Designing a minibinder against a DUF2442 domain protein

The target is a DUF2442 domain-containing protein from Bacteroidales.

Target sequence: MALFLYITKTDYLGGLSVKLTFNDGVERTLDFSSFFKKNSHPQYNKYAAPALFKKFKIEGSNIVLGKNWDLMFPVEQLHTGVLL

Starting binder: DYEKIAVQIAEKYLGDNDDLSEELEEIVDGAEKISTPEKKRAINKFLKRVFEFIKEQEDDEEIVQFKLSQISQLLSSLVLNNEDALDFFERLQ

The predicted pose of the binder on its target:
Amino acid sequence: MALFLYITKTDYLGGLSVKLTFNDGVERTLDFSSFFKKNSHPQYNKYAAPALFKKFKIEGSNIVLGKNWDLMFPVEQLHTGVLL
Amino acid sequence: DYEKIAVQIAEKYLGDNDDLSEELEEIVDGAEKISTPEKKRAINKFLKRVFEFIKEQEDDEEIVQFKLSQISQLLSSLVLNNEDALDFFERLQ
């Protein structure tokens, strides 16, 4: 039986930090500030503000930001902790 | 390569939805020529439309979330080429 990867628990820690637990038991504490430092773009720079960032949603175990999914982090990136 | 991935996605998850298959082909055709932020936006827009299509096909939310996760996982290889892909692999080491 193939195990597909999904998020079982999400904890917003304030600022740009989120703690995720996955179905394989892995826990990741992610600081999204490093993504925004490395990646600057008018489409998603506004989400570096905690007031907007904290409104993230989980869809398909991806983190999505914005009503139109302006910014999305696939579950594989969240699980490895390498945000692109 | 990208064409094989696009065919696999179309056959497995899109069924006979010609609009989604065409949008995927446009993303694949441009994947090597567009900037990483533009590529991510195109994939995000596509995934949102796929999510809406899957929700029309499935009543079970867990199945909807599973299919979206699978499609996003298949598309991640399209995002990872160029500079960002090299950086991603280096961080995995």

Every structure and binding outcome here is a computed prediction, and none has been measured.

1. Binder Phe51, in the third helix, rests against target Glu59 and Trp69, while Ser72, in the fourth, hydrogen-bonds to target Asn62. Which should bind more strongly, the Phe51→Lys, Ser72→Leu design or the starting incumbent? Prediction: the incumbent, by far. The variant finds no reliable binding position. Losing the aromatic packing, the hydrogen bond or both could be responsible.

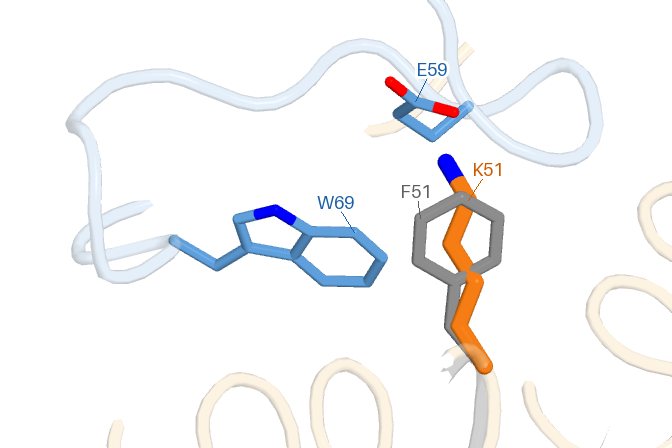
Phe51→Lys overlaid on the earlier pose near target Glu59 and Trp69, with the old side chain gray, the new one orange and target residues blue. Only one of the repeated predictions is pictured each time, with dashes for its possible hydrogen bonds; the description keeps to bonds found in a majority of the models.

2. Binder Gln73, in the fourth helix, lies against target Glu76. Would Gln73→His leave predicted binding unaffected? Prediction: no, binding drops. The complex is now too uncertain to assign contacts. A rigid ring may fit here less readily than a flexible amide.

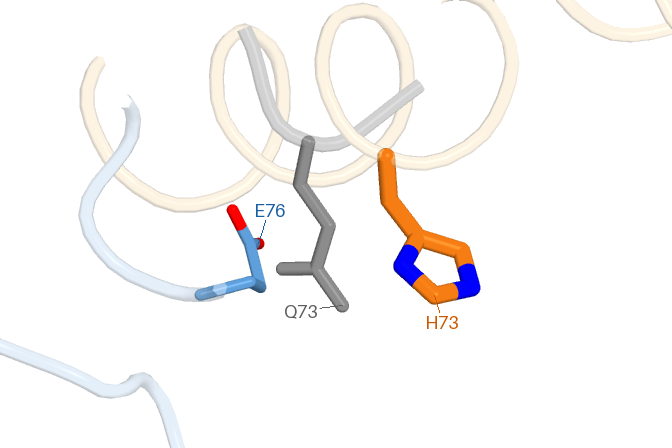
Gln73→His beside target Glu76.

3. Would Phe51→Val, which shrinks the binder side chain spanning target Glu59 and Trp69, strengthen the modelled grip? Prediction: no, it weakens it. Valine reaches only Trp69. Binder Gln65 loses its hydrogen bond to Glu59, although binder Ser69 gains one to the backbone of target Leu5. Valine is probably too short to cover this patch.

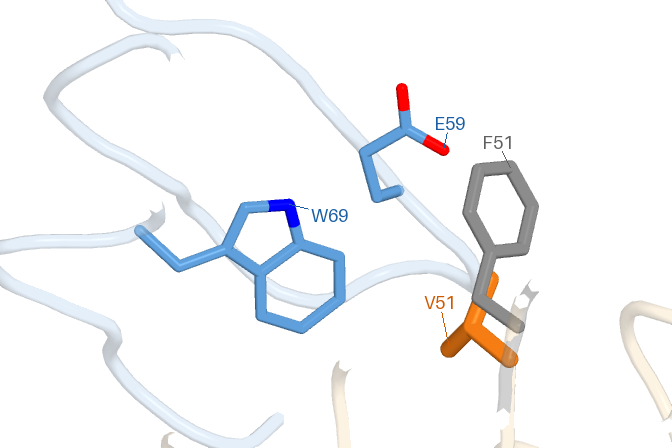
Phe51→Val with target Glu59 and Trp69.

4. Near binder Phe51 and its Glu59 and Trp69 contacts, Gln65 in the fourth helix hydrogen-bonds to target Glu59 and the Gly60 backbone. Is the binder improved by Phe51→Asn with Gln65→Ala? Prediction: it appears not; binding worsens greatly. No dependable pose emerges. Asparagine offers little greasy surface and alanine has no hydrogen-bonding side chain, but their effects cannot be separated.

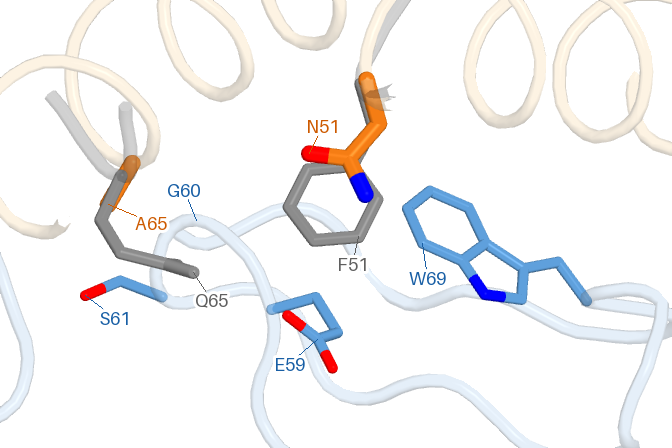
Phe51→Asn and Gln65→Ala overlaid on the earlier pose near target Glu59, Gly60 and Trp69.

5. Binder Gln65 bonds to target Glu59 and Gly60, and Leu92, in the fifth helix, touches target Thr80. Where does the Gln65→Asn, Leu92→Phe design stand against the incumbent? Prediction: behind it. The binder shifts. The shorter Asn65 keeps Gly60 but not Glu59, Phe92 finds no lasting partner, and binder Leu68 leaves Glu59 and Gly60. Either substitution could cause this.

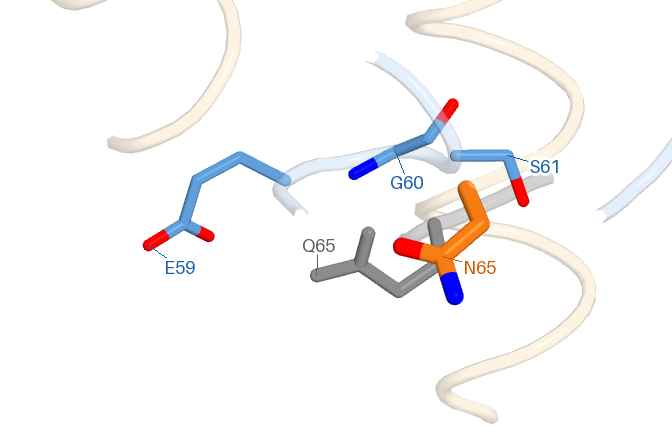
Gln65→Asn with target Glu59, Gly60 and Ser61.

6. In the binder's fourth helix, Ser69 touches target Gly60, while Leu80 has no regular partner. Rank Ser69→Ile with Leu80→Ser against the incumbent: which should bind more strongly? Prediction: the variant, which becomes the incumbent with both substitutions. Ile69 keeps Gly60 and adds target Phe4 and Tyr6, while Ser80 makes no steady contact. Hydrophobic packing against those rings is a plausible reason, though neither change is tested alone.

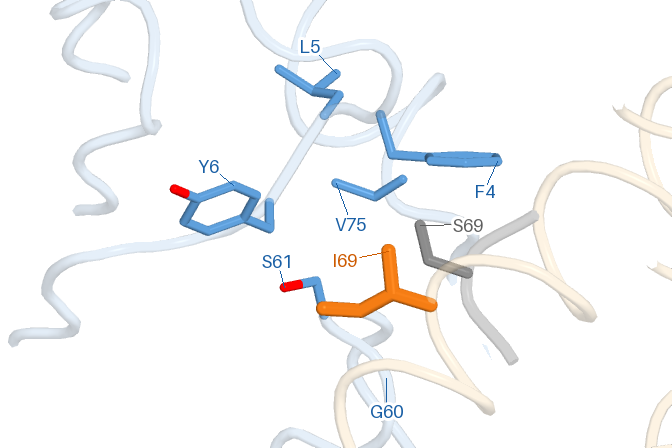
Ser69→Ile with target Phe4, Tyr6 and Gly60.

7. Binder Leu47, in the third helix, sits against target Trp69 and Met72. Is it true that Leu47→Asp would make no difference to predicted binding? Prediction: no, binding falls. Aspartate touches the same residues, so the likely cost is chemical: a carboxylate gives up water to lie against a largely nonpolar surface.

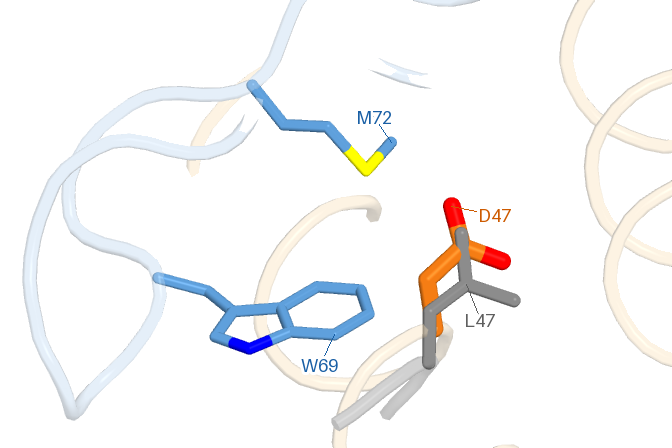
Leu47→Asp with target Trp69 and Met72.

8. Binder Ser72 hydrogen-bonds to target Asn62. Would Ser72→Leu, this time alone, tighten the modelled grip? Prediction: no, it weakens it severely. The binder has no convincing placement. Leucine cannot make the bond and may crowd the site, so this substitution could have been enough to undo design 1.

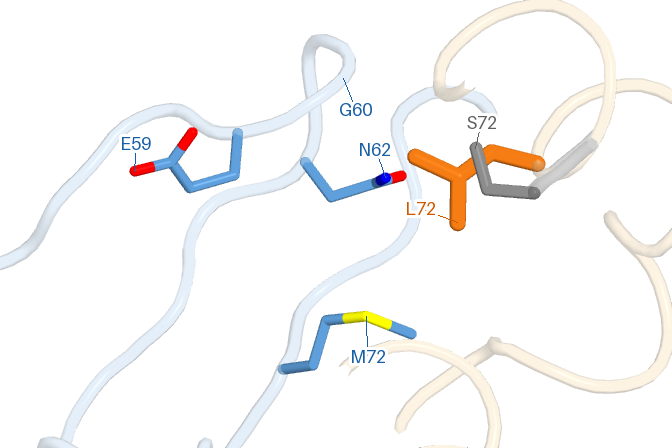
Ser72→Leu overlaid on the earlier pose near target Asn62, Gly60 and Met72.

9. Binder Leu68, in the fourth helix, leans on target Glu59 and Gly60. Does Leu68→Arg improve the binder? Prediction: apparently not; binding is much worse. No trustworthy pose results, even though arginine complements the charge of Glu59. Its broad guanidinium group may fit poorly, but there are no contacts to confirm that.

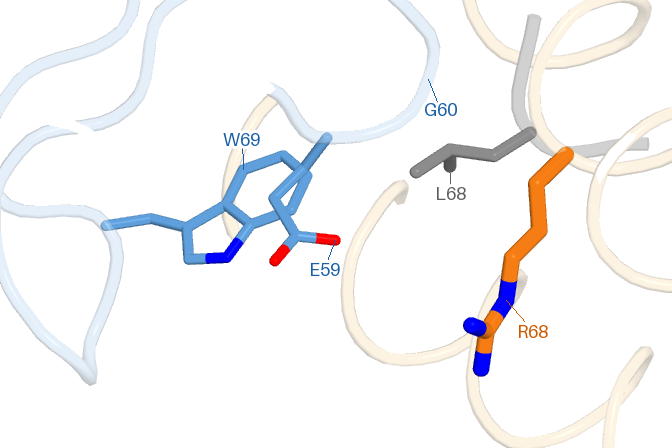
Leu68→Arg with target Glu59, Gly60 and Trp69.

10. Phe51→Met replaces the binder ring that covers target Glu59 and Trp69. Where does this design stand relative to the incumbent? Prediction: about level, so Phe51 stays. Methionine preserves both contacts. Set beside valine, it suggests that nonpolar reach matters more here than aromaticity.

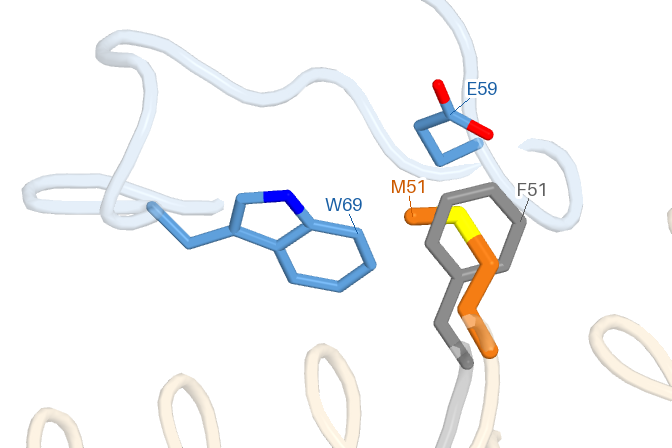
Phe51→Met with target Glu59 and Trp69.

11. Binder Leu74, in the fourth helix, only grazes target Phe4. Which should bind more strongly, the Leu74→Met design or the incumbent? Prediction: the incumbent, by a wide margin. The variant's placement is unresolved. So faint a contact does not explain the loss; leucine may instead support the binder's own helix packing.

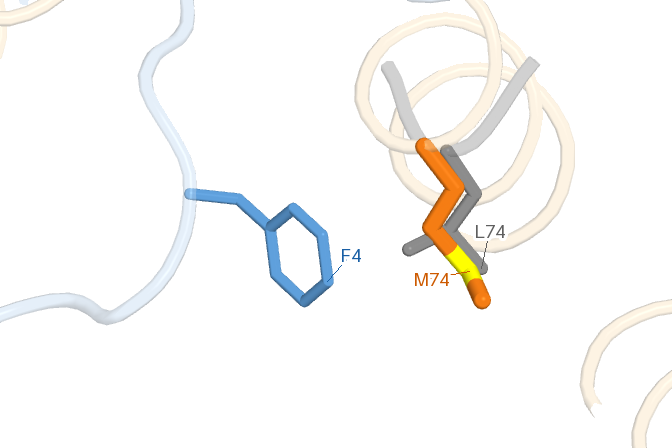
Leu74→Met overlaid on the earlier pose near target Phe4.

12. Binder Phe51 and Leu68 both meet target Glu59, and touch Trp69 and Gly60 respectively. Would predicted binding be unaffected by Phe51→Tyr with Leu68→Ala? Prediction: no, it drops steeply. The model cannot place the binder with confidence. The added hydroxyl may be awkward to bury, or alanine may leave a gap.

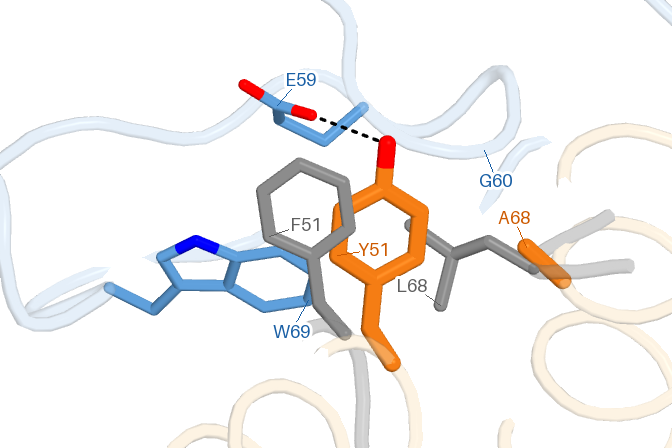
Phe51→Tyr and Leu68→Ala with target Glu59, Gly60 and Trp69.

13. Would Ser72→His, at the binder position that bonds to target Asn62, strengthen the modelled grip? Prediction: no, it weakens it greatly. His72 lies against target Pro74 instead, and the binder moves, separating its Leu47 from target Met72 and its Gln65 from target Glu59. With both leucine and histidine faring badly, this site seems to need something small that can bond to Asn62.

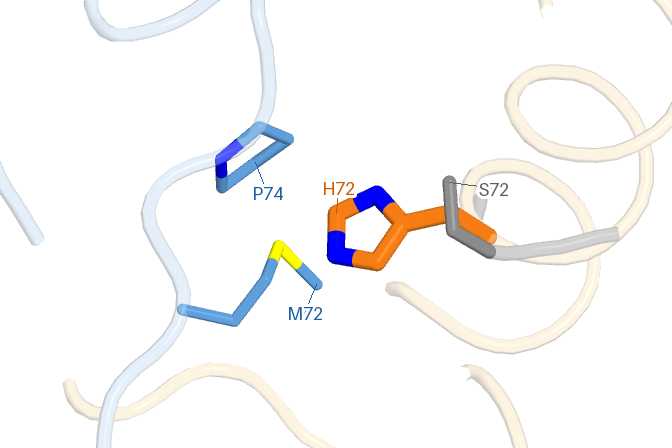
Ser72→His near target Met72 and Pro74, with the old binder overlaid on the new pose.

14. Binder Glu38, in the third helix, just brushes target His41. Is the binder improved by Glu38→Phe? Prediction: it appears not; binding worsens. The ring makes no persistent contact. It may trade a weak polar attraction for exposed greasy surface, though the contacts say little.

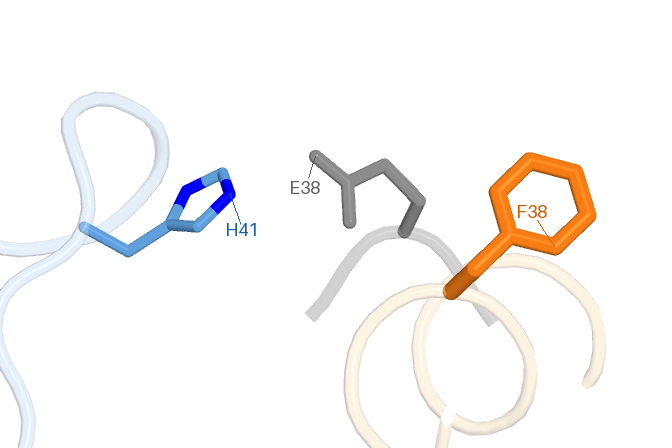
Glu38→Phe near target His41.

15. Binder Phe88, in the fifth helix, touched target Val82 and Leu84 at the start but has no stable partner in the incumbent. Where does Phe88→Lys stand? Prediction: ahead, and it becomes the incumbent. Lys88 and binder Arg91 now meet target Leu3, and binder Leu74 settles against target Phe4, while binder Pro37 leaves target His41. Lysine's long hydrocarbon stem can probably pack on the target's N-terminal loop while its charge stays in water.

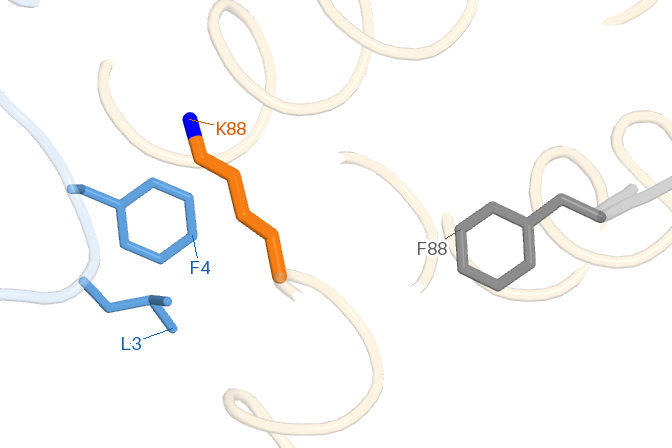
Phe88→Lys near target Leu3 and Phe4, with the old binder overlaid on the new pose.

16. Binder Leu47 contacts target Trp69 and Met72, and Phe51 shares Trp69 while also touching Glu59. Rank Leu47→Tyr with Phe51→Met against the incumbent: which should bind more strongly? Prediction: the incumbent, by a long way. The variant has no credible docking position. Met51 alone was tolerated in an earlier incumbent, so the bulk of Tyr47 is the likelier cause.

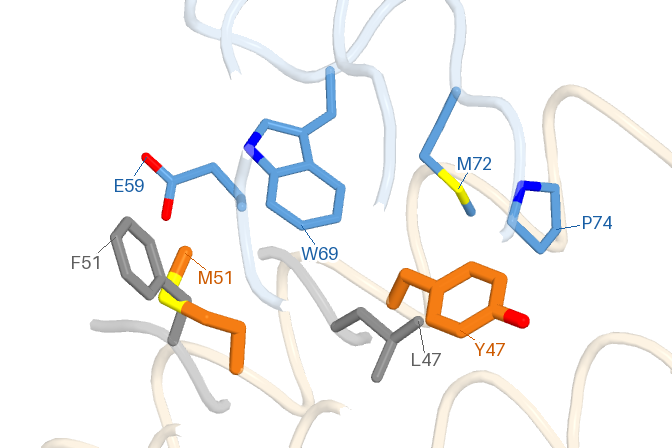
Leu47→Tyr and Phe51→Met with target Glu59, Trp69 and Met72.

17. Binder Leu68 rests on target Glu59 and Gly60. Is it true that Leu68→Lys would leave predicted binding unchanged? Prediction: no, binding rises, and the substitution is kept. Lys68 forms a salt bridge with Glu59. Binder Glu61 no longer sits near that like charge, and binder Gln65 gives up its hydrogen bonds. Binder Pro37 packs against target His41 and Tyr44, and its backbone bonds to Gln43. Charge pairing probably helps, and the slimmer lysine may fit where arginine did not, although arginine was tried before Lys88 was present.

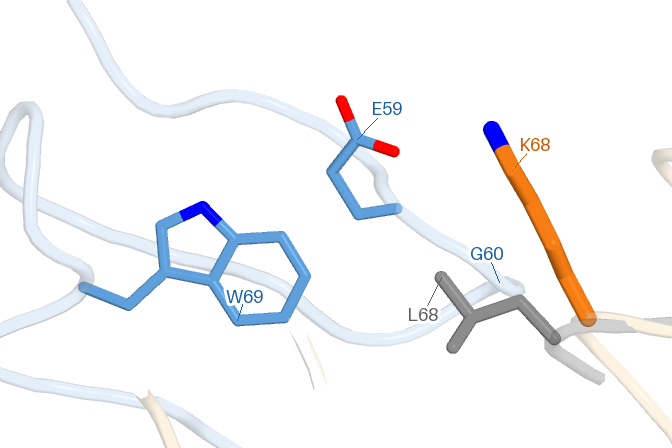
Leu68→Lys with target Glu59, Gly60 and Trp69.

Design 17 is the best overall, carrying Leu68→Lys, Ser69→Ile, Leu80→Ser and Phe88→Lys. It is predicted to bind far better than the starting binder, with a confidently modelled interface.

Final binder: DYEKIAVQIAEKYLGDNDDLSEELEEIVDGAEKISTPEKKRAINKFLKRVFEFIKEQEDDEEIVQFKKIQISQLLSSLVSNNEDALDKFERLQ

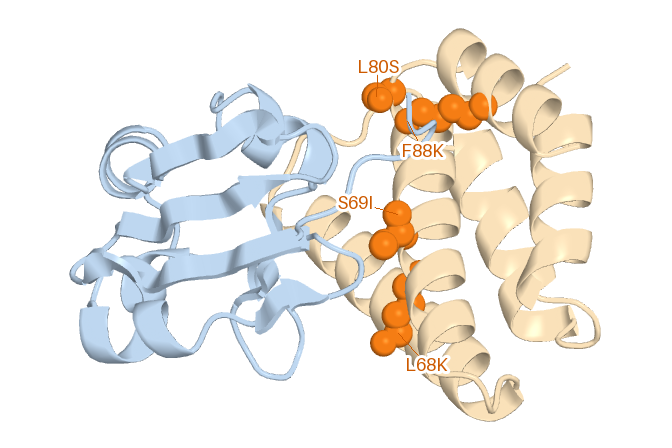
The final complex, with the target pale blue, the binder pale orange and the side chains that differ from the start as orange spheres.

The predictions favor nonpolar cover for target Trp69 and Met72: leucine at binder position 47, and phenylalanine or methionine at 51. They favor lysine at 68 to pair with target Glu59, and a small serine at 72 to bond with target Asn62. The target's N-terminal loop, from Leu3 to Tyr6, appears to want hydrocarbon surface, supplied by binder Ile69, Leu74 and the stem of Lys88, with Gln73 bonding to its backbone. In the final model, untested polar contacts also link binder Arg41 to target Asp70, and binder Asn44 and Lys48 to the target backbone.

The predictions argue against a negative charge, and probably a large ring, at binder position 47, a short side chain at 51, and bulk at 72. They also disfavor Arg68, His73, Met74 and Phe38. Even similar residues need not be interchangeable here, as arginine and lysine at 68, or leucine and methionine at 74, suggest.